# Nanobody mutants against a Pleurotus MIT domain-containing protein

The target was an MIT domain-containing protein from Pleurotus: MHGAEKGTLQQALSMAQEAVKLDTAKDSHGAVRAYIQSIKTLDTVIQRLTSSSQPDELQRVTSIRDTYIERVKLLSQRYSIPNEFNPQSQS

The starting nanobody, numbered sequentially rather than by an antibody scheme, was: EVQLVESGGGLVQAGGSLGLSCSASGLDFSEATMGWYRQAPGKQREFVARILLRGSTTYADTVKGRFTISRDNAKNTVYLQMNSLKPEDTAVYYCSSLTLLFEEYWGQGTLVTVSS

Modelled complex:
């Protein structure tokens, strides 16, 4: 993984640490927002890894992003939080 | 201390089946993404399968339809059922886990040899 990608990954992980904190504290709206910020930052890393043909790192980062998406879906569905991963709650 | 211990590797004839398991300890298994990777001699490690917190699965194209990943959260165990095995599936198979905080753990691997 190159230096710029590593820095962006660290930003995404810092956002995820905040999301987990909020999740544990039962602040589900805050947790969902923080997870989504992390997901978007991870998407940037994934795009760069795809362009530079780093398949091992691509799979690791994709696994993380998908894990956070599943958590967002769970929280959003349970607490009716509208977002791009829970559009049924946008009404 | 997180430990992942694979078992079930061995020698099997082409067309045969083999089930792998991975026992996890020292982590919150129900909140971890679990996966299988493999590495053939002289090649880079490659993704095989993963299973997310809620049971959603993803497979490498080369194993899709032949391999099935599953998890039993009560036993802290992830499984890989391998059917219709080919010599190309010969590799050391590694269990992996990934926590919500991006903590990555690996087992020591189990060798699968598929003979023709």
């Amino acid at each position: 993984m190159h230096g710029a990608e590593k820095g962006t990954l660290q930003q995404a992980l810092s956002m995820a640490q905040e999301a987990v904190k909020l999740d544990t504290a039962k602040d589900s709206h805050g947790a969902v927002r923080a997870y989504i910020q992390s997901i978007k930052t991870l998407d940037t890393v994934i795009q760069r890894l795809t362009s530079s043909s780093q398949p091992d790192e691509l799979q690791r980062v994709t696994s993380i992003r998908d894990t956070y998406i599943e958590r967002v879906k769970l929280l959003s569905q349970r607490y009716s939080i509208p977002n791009e991963f829970n559009p049924q709650s946008q009404s | 201390e997180v430990q992942l211990v694979e078992s079930g590797g061995g020698l099997v004839q082409a067309g045969g089946s083999l089930g792998l398991s991975c026992s996890a300890s020292g982590l919150d298994f129900s909140e971890a993404t679990m996966g299988w990777y493999r590495q053939a001699p002289g090649k880079q490690r490659e993704f095989v399968a993963r299973i997310l917190l809620r049971g959603s699965t993803t497979y490498a194209d080369t194993v899709k339809g032949r391999f099935t990943i599953s998890r039993d959260n009560a036993k802290n165990t992830v499984y890989l059922q391998m059917n219709s095995l080919k010599p190309e599936d010969t590799a050391v198979y590694y269990c992996s886990s990934l926590t919500l905080l991006f903590e990555e753990y690996w087992g020591q691997g189990t060798l699968v040899t598929v003979s023709s």

All structures and effects on binding described here were computed, not measured in experiments.

## The CDR2 tip and CDR3

Introduced into the starting binder, the first reference, R54E was a predicted setback for binding. Arg54 in CDR2 had rested against the target's Glu70 and Leu74, with a backbone hydrogen bond to Glu70. The mutant could not be placed reliably on the target, so there were no new contacts to explain the result.

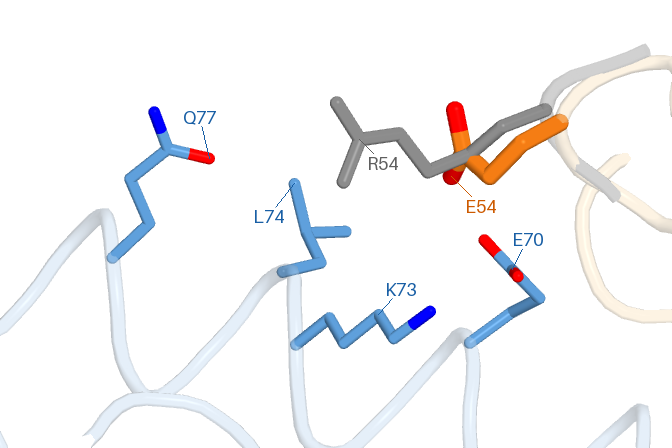
R54E near target Glu70, Lys73, Leu74 and Gln77, with the old side chain in gray, the new one in orange and target residues in blue. In every panel, a dashed line is a polar contact in that particular model; only those that persist from model to model count as bonds in the text.

The binder bearing F102M+E104Q was predicted to outperform the reference, and replaced it. Phe102 in CDR3 had touched the target's Leu9, Leu13 and Ile64. Met102 lost Leu9 but added Ala12, Leu42, Tyr68 and a backbone hydrogen bond to Arg60, suggesting that its flexible side chain settled well into this hydrophobic patch. Binder Gln104 only grazed Arg60, where Glu104 had formed a salt bridge. That bridge was apparently dispensable, though neither change was tested alone.

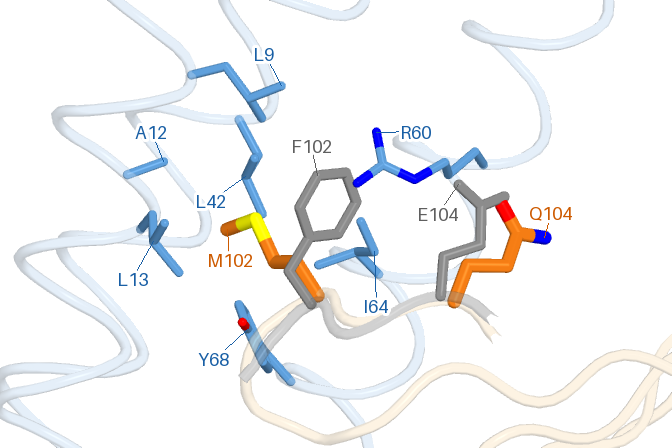
F102M+E104Q with target Leu9, Ala12, Leu13, Leu42, Arg60, Ile64 and Tyr68.

## The helix face from target Ser63 to Glu70

Under T33A+L52D, predicted affinity for the target went down sharply. Thr33 in CDR1 had hydrogen-bonded to the target's Thr67, and Leu52 in CDR2 had lain against its Asp66 and Glu70. No dependable binding mode emerged. Alanine lacks the hydroxyl for that bond, and aspartate would bring a negative charge beside two acidic residues, so either change could have hurt.

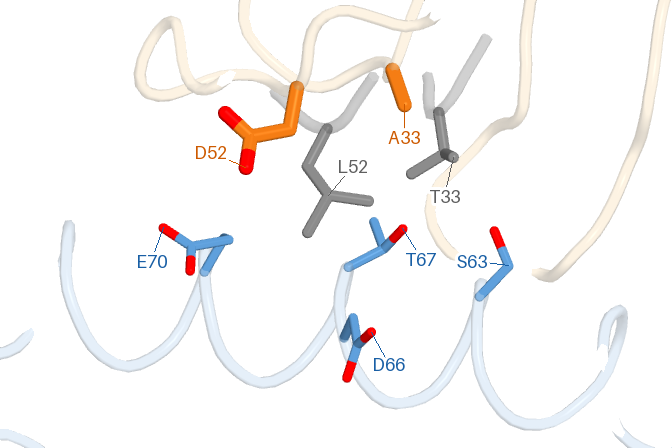
T33A+L52D with target Ser63, Asp66, Thr67 and Glu70.

With L52D+L98F, the modelled affinity fell steeply, and the binder's position was again uncertain. Leu98 in CDR3 had fitted against the target's Arg60, Ser63 and Ile64, where a rigid phenyl ring may have been too bulky. Two poor mutants now shared Asp52, which made it a suspect without clearing its partners.

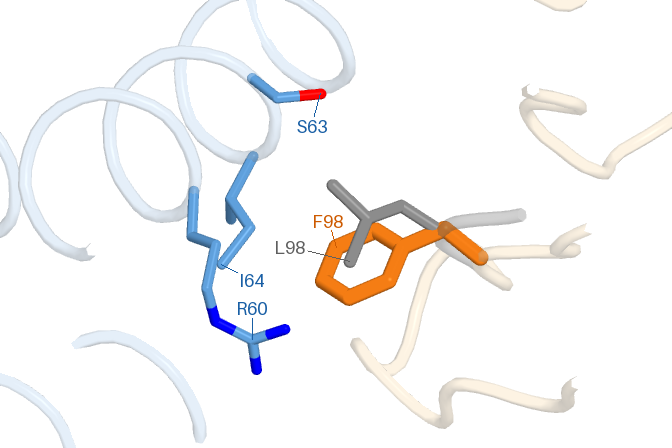
L98F with target Arg60, Ser63 and Ile64.

## The edges of CDR2 and CDR3

For L53R+L101K, the computed effect on binding was strongly unfavorable. The binder's Leu53 had contacted target Thr67 and made a backbone hydrogen bond to Glu70, whereas Arg53 sat near the like-charged Arg71. Binder Leu101 had covered target Gln17 and Val20, but Lys101 merely brushed Leu13 and Gln17. Repulsion and poorer hydrophobic packing probably outweighed the few gains, which included a hydrogen bond from framework Tyr37 to target Gln59.

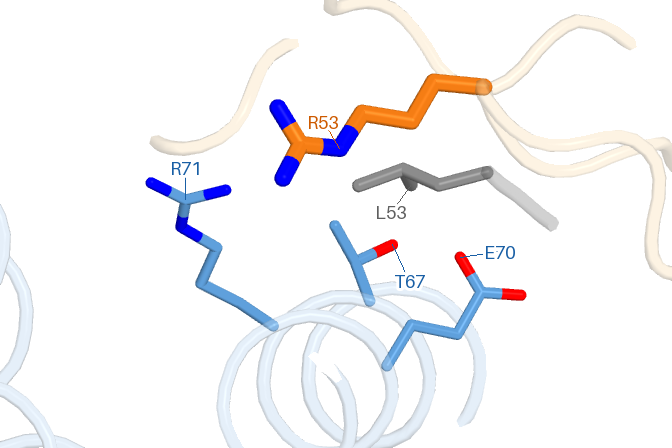
L53R with target Thr67, Glu70 and Arg71.

When S56D+L101G was introduced into the reference, predicted binding was weakened. Ser56 in CDR2 had only skimmed the target's Glu70, and Asp56 put a negative charge next to it. Binder Gly101, having no side chain, gave up the leucine's packing on target Gln17 and Val20 and left only faint contact with Val20 and Tyr68. Both changes were plausible liabilities.

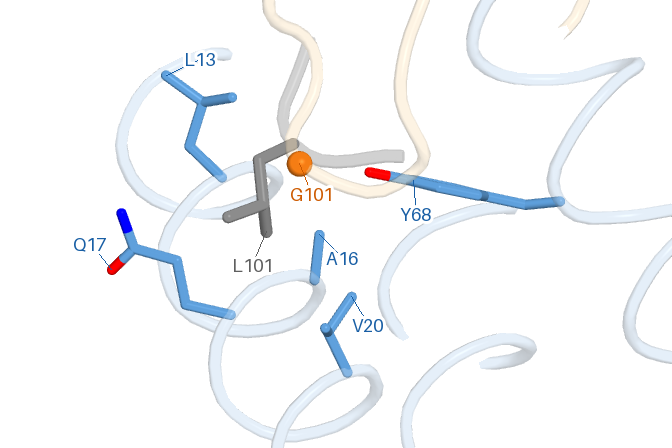
L101G with target Leu13, Ala16, Gln17, Val20 and Tyr68.

## Binder position 50, opposite target Asp66

Introduced into this binder, R50K+L52N was a major predicted setback, with no convincing placement on the target. Arg50 in CDR2 had formed a salt bridge with the target's Asp66 and a hydrogen bond to Ser63, and had packed against both. Lysine kept the charge and asparagine added none, so repulsion seemed an unlikely cause. Losing the nonpolar bulk of binder Leu52 may have mattered, as may losing arginine's broad hydrogen-bonding group.

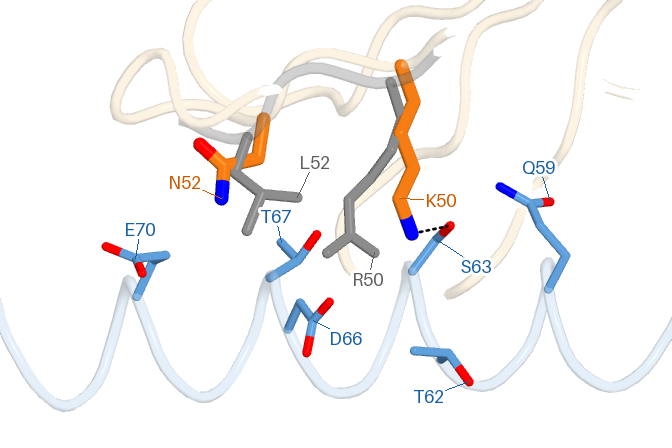
R50K+L52N with target Gln59, Ser63, Asp66, Thr67 and Glu70.

The binder bearing E31W+R50L was predicted to underperform the reference by a wide margin. In CDR1, Glu31 had formed a salt bridge with the target's Arg71, while Trp31 simply leaned on that residue. Binder Leu50 hardly reached target Gln59 and Ser63, and offered Asp66 no polar partner. The paired changes removed both salt bridges, so their separate costs were unclear.

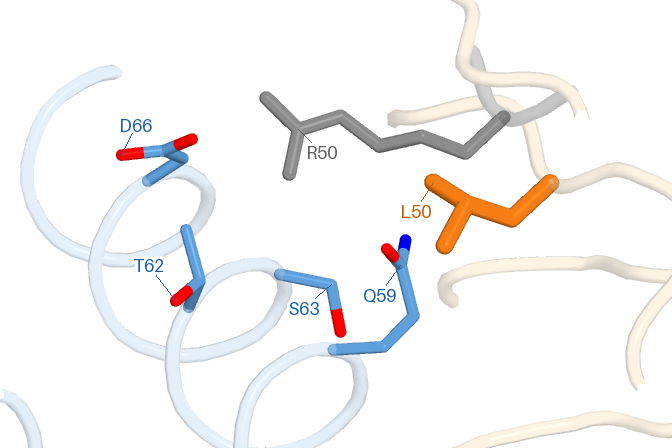
R50L with target Gln59, Thr62, Ser63 and Asp66.

Under R50Y+G55T, computed affinity held roughly steady, and the reference was retained. Binder Tyr50 still packed against target Ser63 and replaced the salt bridge to Asp66 with a hydrogen bond. Binder Thr55 made glancing contact with target Glu70, where glycine had made nothing lasting. This suggested that position 50 could do without a positive charge if a long side chain still donated a hydrogen bond to Asp66.

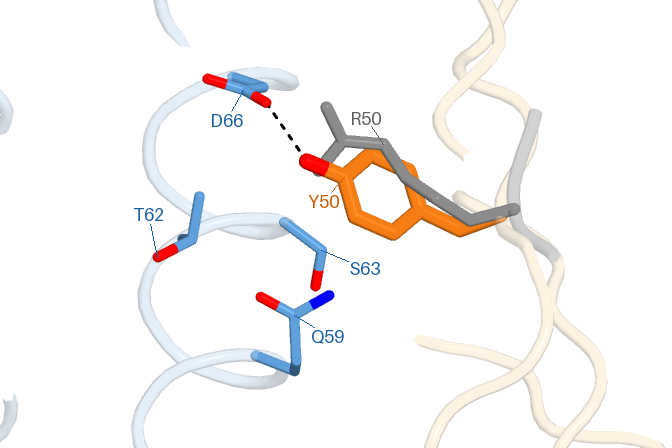
R50Y with target Gln59, Thr62, Ser63 and Asp66.

With R50K+L100W, the binder's predicted affinity fell. Lys50 preserved the bonds to the target's Ser63 and Asp66 but not arginine's packing. In CDR3, Leu100 had rested on target Tyr68 and hydrogen-bonded to it through the backbone, while Trp100 lost both interactions and lay against Asp23 and Arg71. The binder's Leu101 also lost target Gln17, and its Met102 lost Leu42. The large indole may have displaced the loop, although lysine could have contributed to the decline.

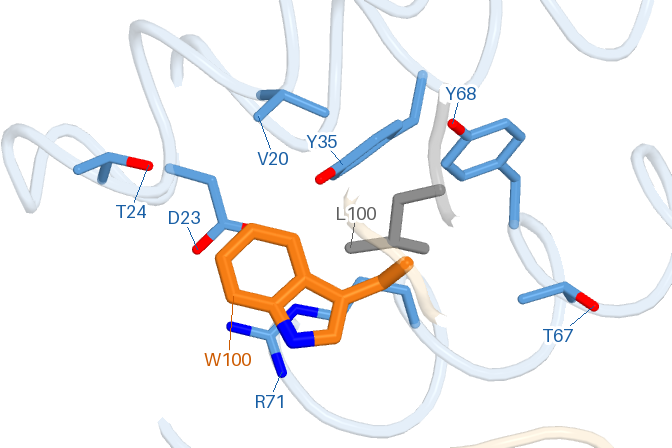
L100W with target Val20, Asp23, Tyr35, Tyr68 and Arg71.

## The rim near target Glu70, and CDR1

For R54E, now made in the reference carrying Met102 and Gln104, the predicted effect was favorable, and the mutant became the reference. Binder Arg54 had packed on target Glu70, with a backbone hydrogen bond to it and another hydrogen bond to Gln77. Glu54 made only light contact with Glu70 and Leu74, so the contacts did not explain the gain. The same change had been a setback in the starting binder, which suggested that its effect depended on the rest of the sequence.

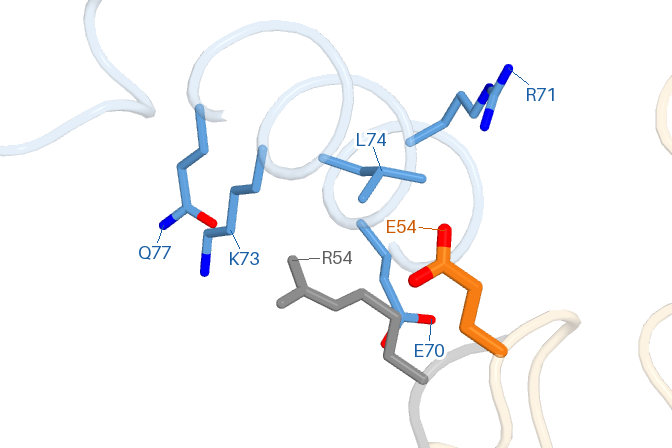
R54E with target Glu70, Arg71, Lys73, Leu74 and Gln77.

When E31K+S56G was introduced, modelled binding was improved, and both changes were carried forward. In this background, neither glutamate nor lysine at binder position 31 held a stable contact, and Gly56 grazed target Glu70 much as serine had. Binder Arg50 even lost its packing on target Ser63. Altered overall charge or a more accommodating CDR2 turn might have helped, but no new contact accounted for the result.

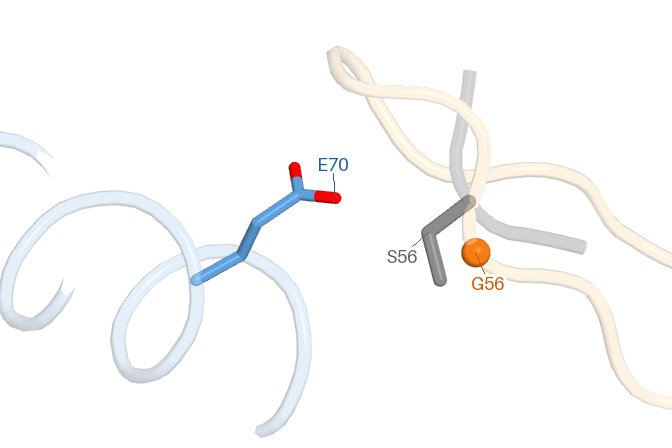
S56G beside target Glu70.

Introduced into this binder, D28T was predicted to be neutral for binding and was not kept. Neither aspartate nor threonine at this CDR1 position engaged the target consistently. Elsewhere, binder Met102 lost contact with target Tyr68 at no evident cost.

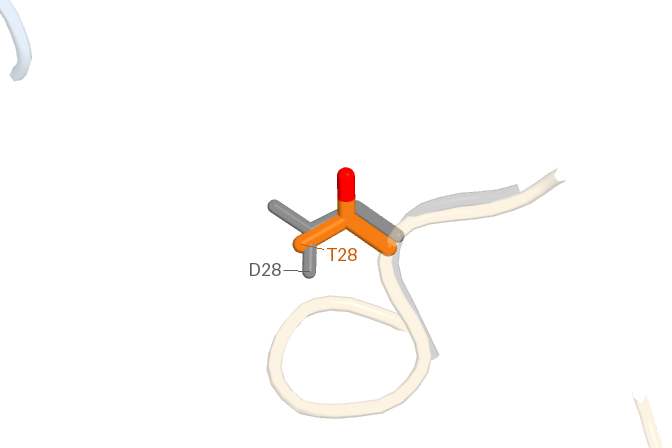
D28T, with no target residue close enough to be drawn.

## CDR2 and CDR3 across the target's helices

The binder bearing R50H+G56Y was predicted to fall far short of the reference, and its orientation on the target was unresolved. Histidine is shorter than arginine and mostly uncharged, so it may have failed to replace binder Arg50 against target Asp66. Tyrosine at binder position 56 also added a large ring where glycine had just skirted target Glu70, possibly straining the turn.

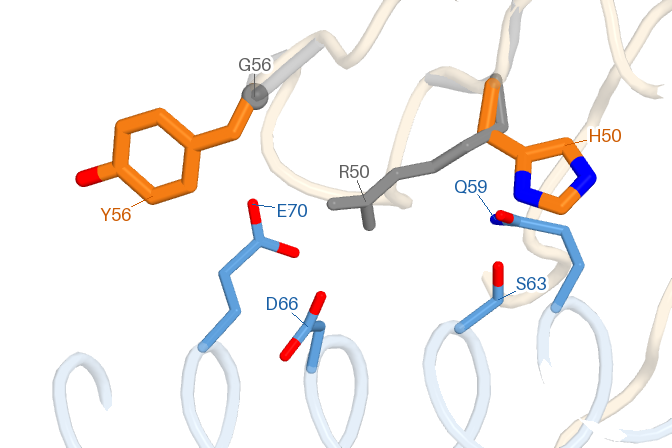
R50H+G56Y laid onto the reference's pose, with target Gln59, Ser63, Asp66 and Glu70.

Under R50L+L53I, expected affinity went down a long way, again without a trustworthy model of the complex. Binder Leu50 could not have maintained the salt bridge to target Asp66. Isoleucine, which branches close to the backbone, might also have disturbed binder Leu53's packing on target Thr67 and its backbone bond to Glu70. Both mutants containing Leu50 had fared badly, but each carried a second change.

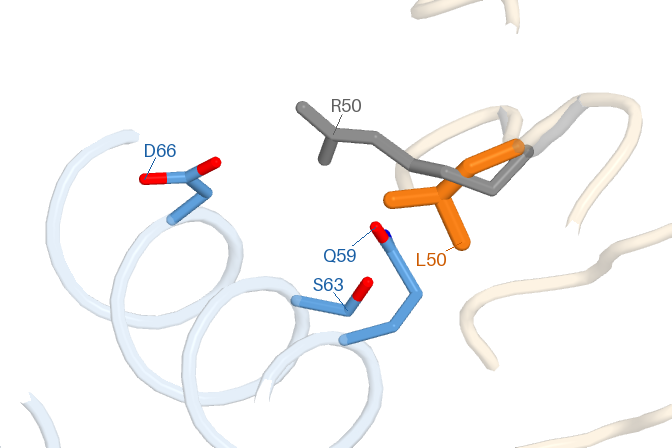
R50L laid onto the reference's pose, with target Gln59, Ser63 and Asp66.

With L100F+M102Y, predicted affinity rose, giving a new reference. Binder Phe100 kept leucine's contacts with target Val20 and Tyr68, including the backbone hydrogen bond, and extended to Tyr35, Thr67 and Arg71. Binder Tyr102 retained target Leu9, Leu13, Ile64 and the backbone bond to Arg60, trading Ala12, Leu42 and Tyr68 for packing on Arg60 and Val61. Although binder Leu101 lost target Val20, the two rings together seemed to fill the surface between the helices better. Unlike tryptophan, phenylalanine had added bulk without losing hold of Tyr68.

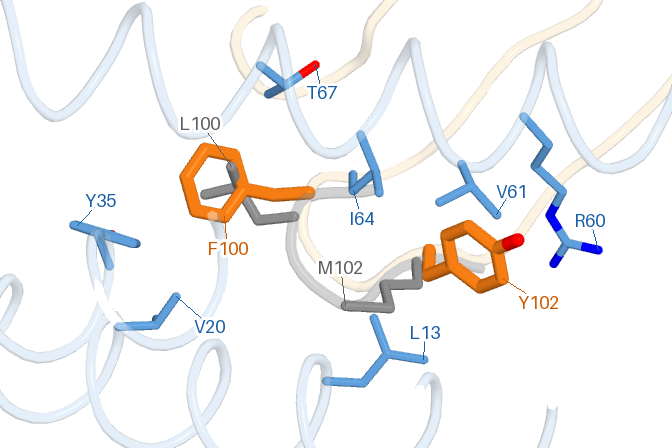
L100F+M102Y with target Leu13, Val20, Tyr35, Arg60, Val61, Ile64 and Thr67.

For E54Q, the computed effect on binding was essentially neutral, and the reference stayed. By this point binder Glu54 packed against target Glu70 and Leu74, with a backbone hydrogen bond to Glu70, and Gln54 did the same. The negative charge therefore appeared unimportant in this background.

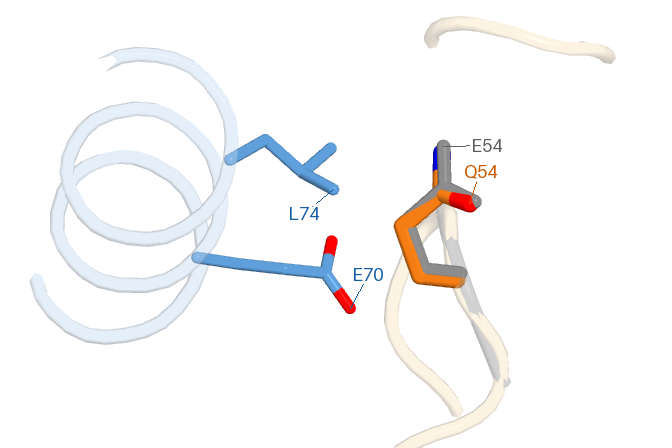
E54Q with target Glu70 and Leu74.

## The interface as a whole

The best design carried E31K+R54E+S56G+L100F+F102Y+E104Q, with position 102 having passed through methionine. It was predicted to bind far better than the starting nanobody, and its interface was modelled with confidence.

Its sequence was: EVQLVESGGGLVQAGGSLGLSCSASGLDFSKATMGWYRQAPGKQREFVARILLEGGTTYADTVKGRFTISRDNAKNTVYLQMNSLKPEDTAVYYCSSLTFLYEQYWGQGTLVTVSS

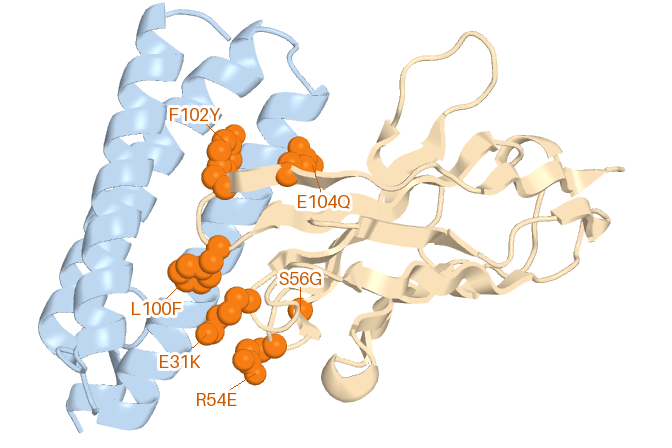
The final complex, with the target in pale blue, the binder in pale orange and side chains that differ from the start as orange spheres.

The predictions favored a hydrophobic CDR3 spread across the target's helices. Binder Phe100 covered target Val20, Tyr35 and Tyr68, Tyr102 covered Leu9, Leu13, Val61 and Ile64, and leucines at 98 and 101 flanked them. Mutants with Phe98, Trp100, Lys101 or Gly101 all lost ground, though always alongside another change.

In CDR2, the models preferred a long hydrogen-bond donor at position 50 facing target Asp66, with arginine retained and tyrosine apparently tolerated. They also favored keeping leucines at 52 and 53, along with the CDR1 hydrogen bond from Thr33 to target Thr67. Binder position 54 accepted glutamate or glutamine in the final background, and position 28 seemed indifferent. Framework Tyr37 and Phe47 against target Gln59, and Arg45 paired with target Asp56, completed the site.

The predictions argued against leucine or histidine at binder position 50, small polar residues at 52, a positive charge at 53 beside target Arg71, and aspartate or a bulky ring at 56 beside target Glu70. Because these all came from paired changes, they were cautions rather than isolated effects.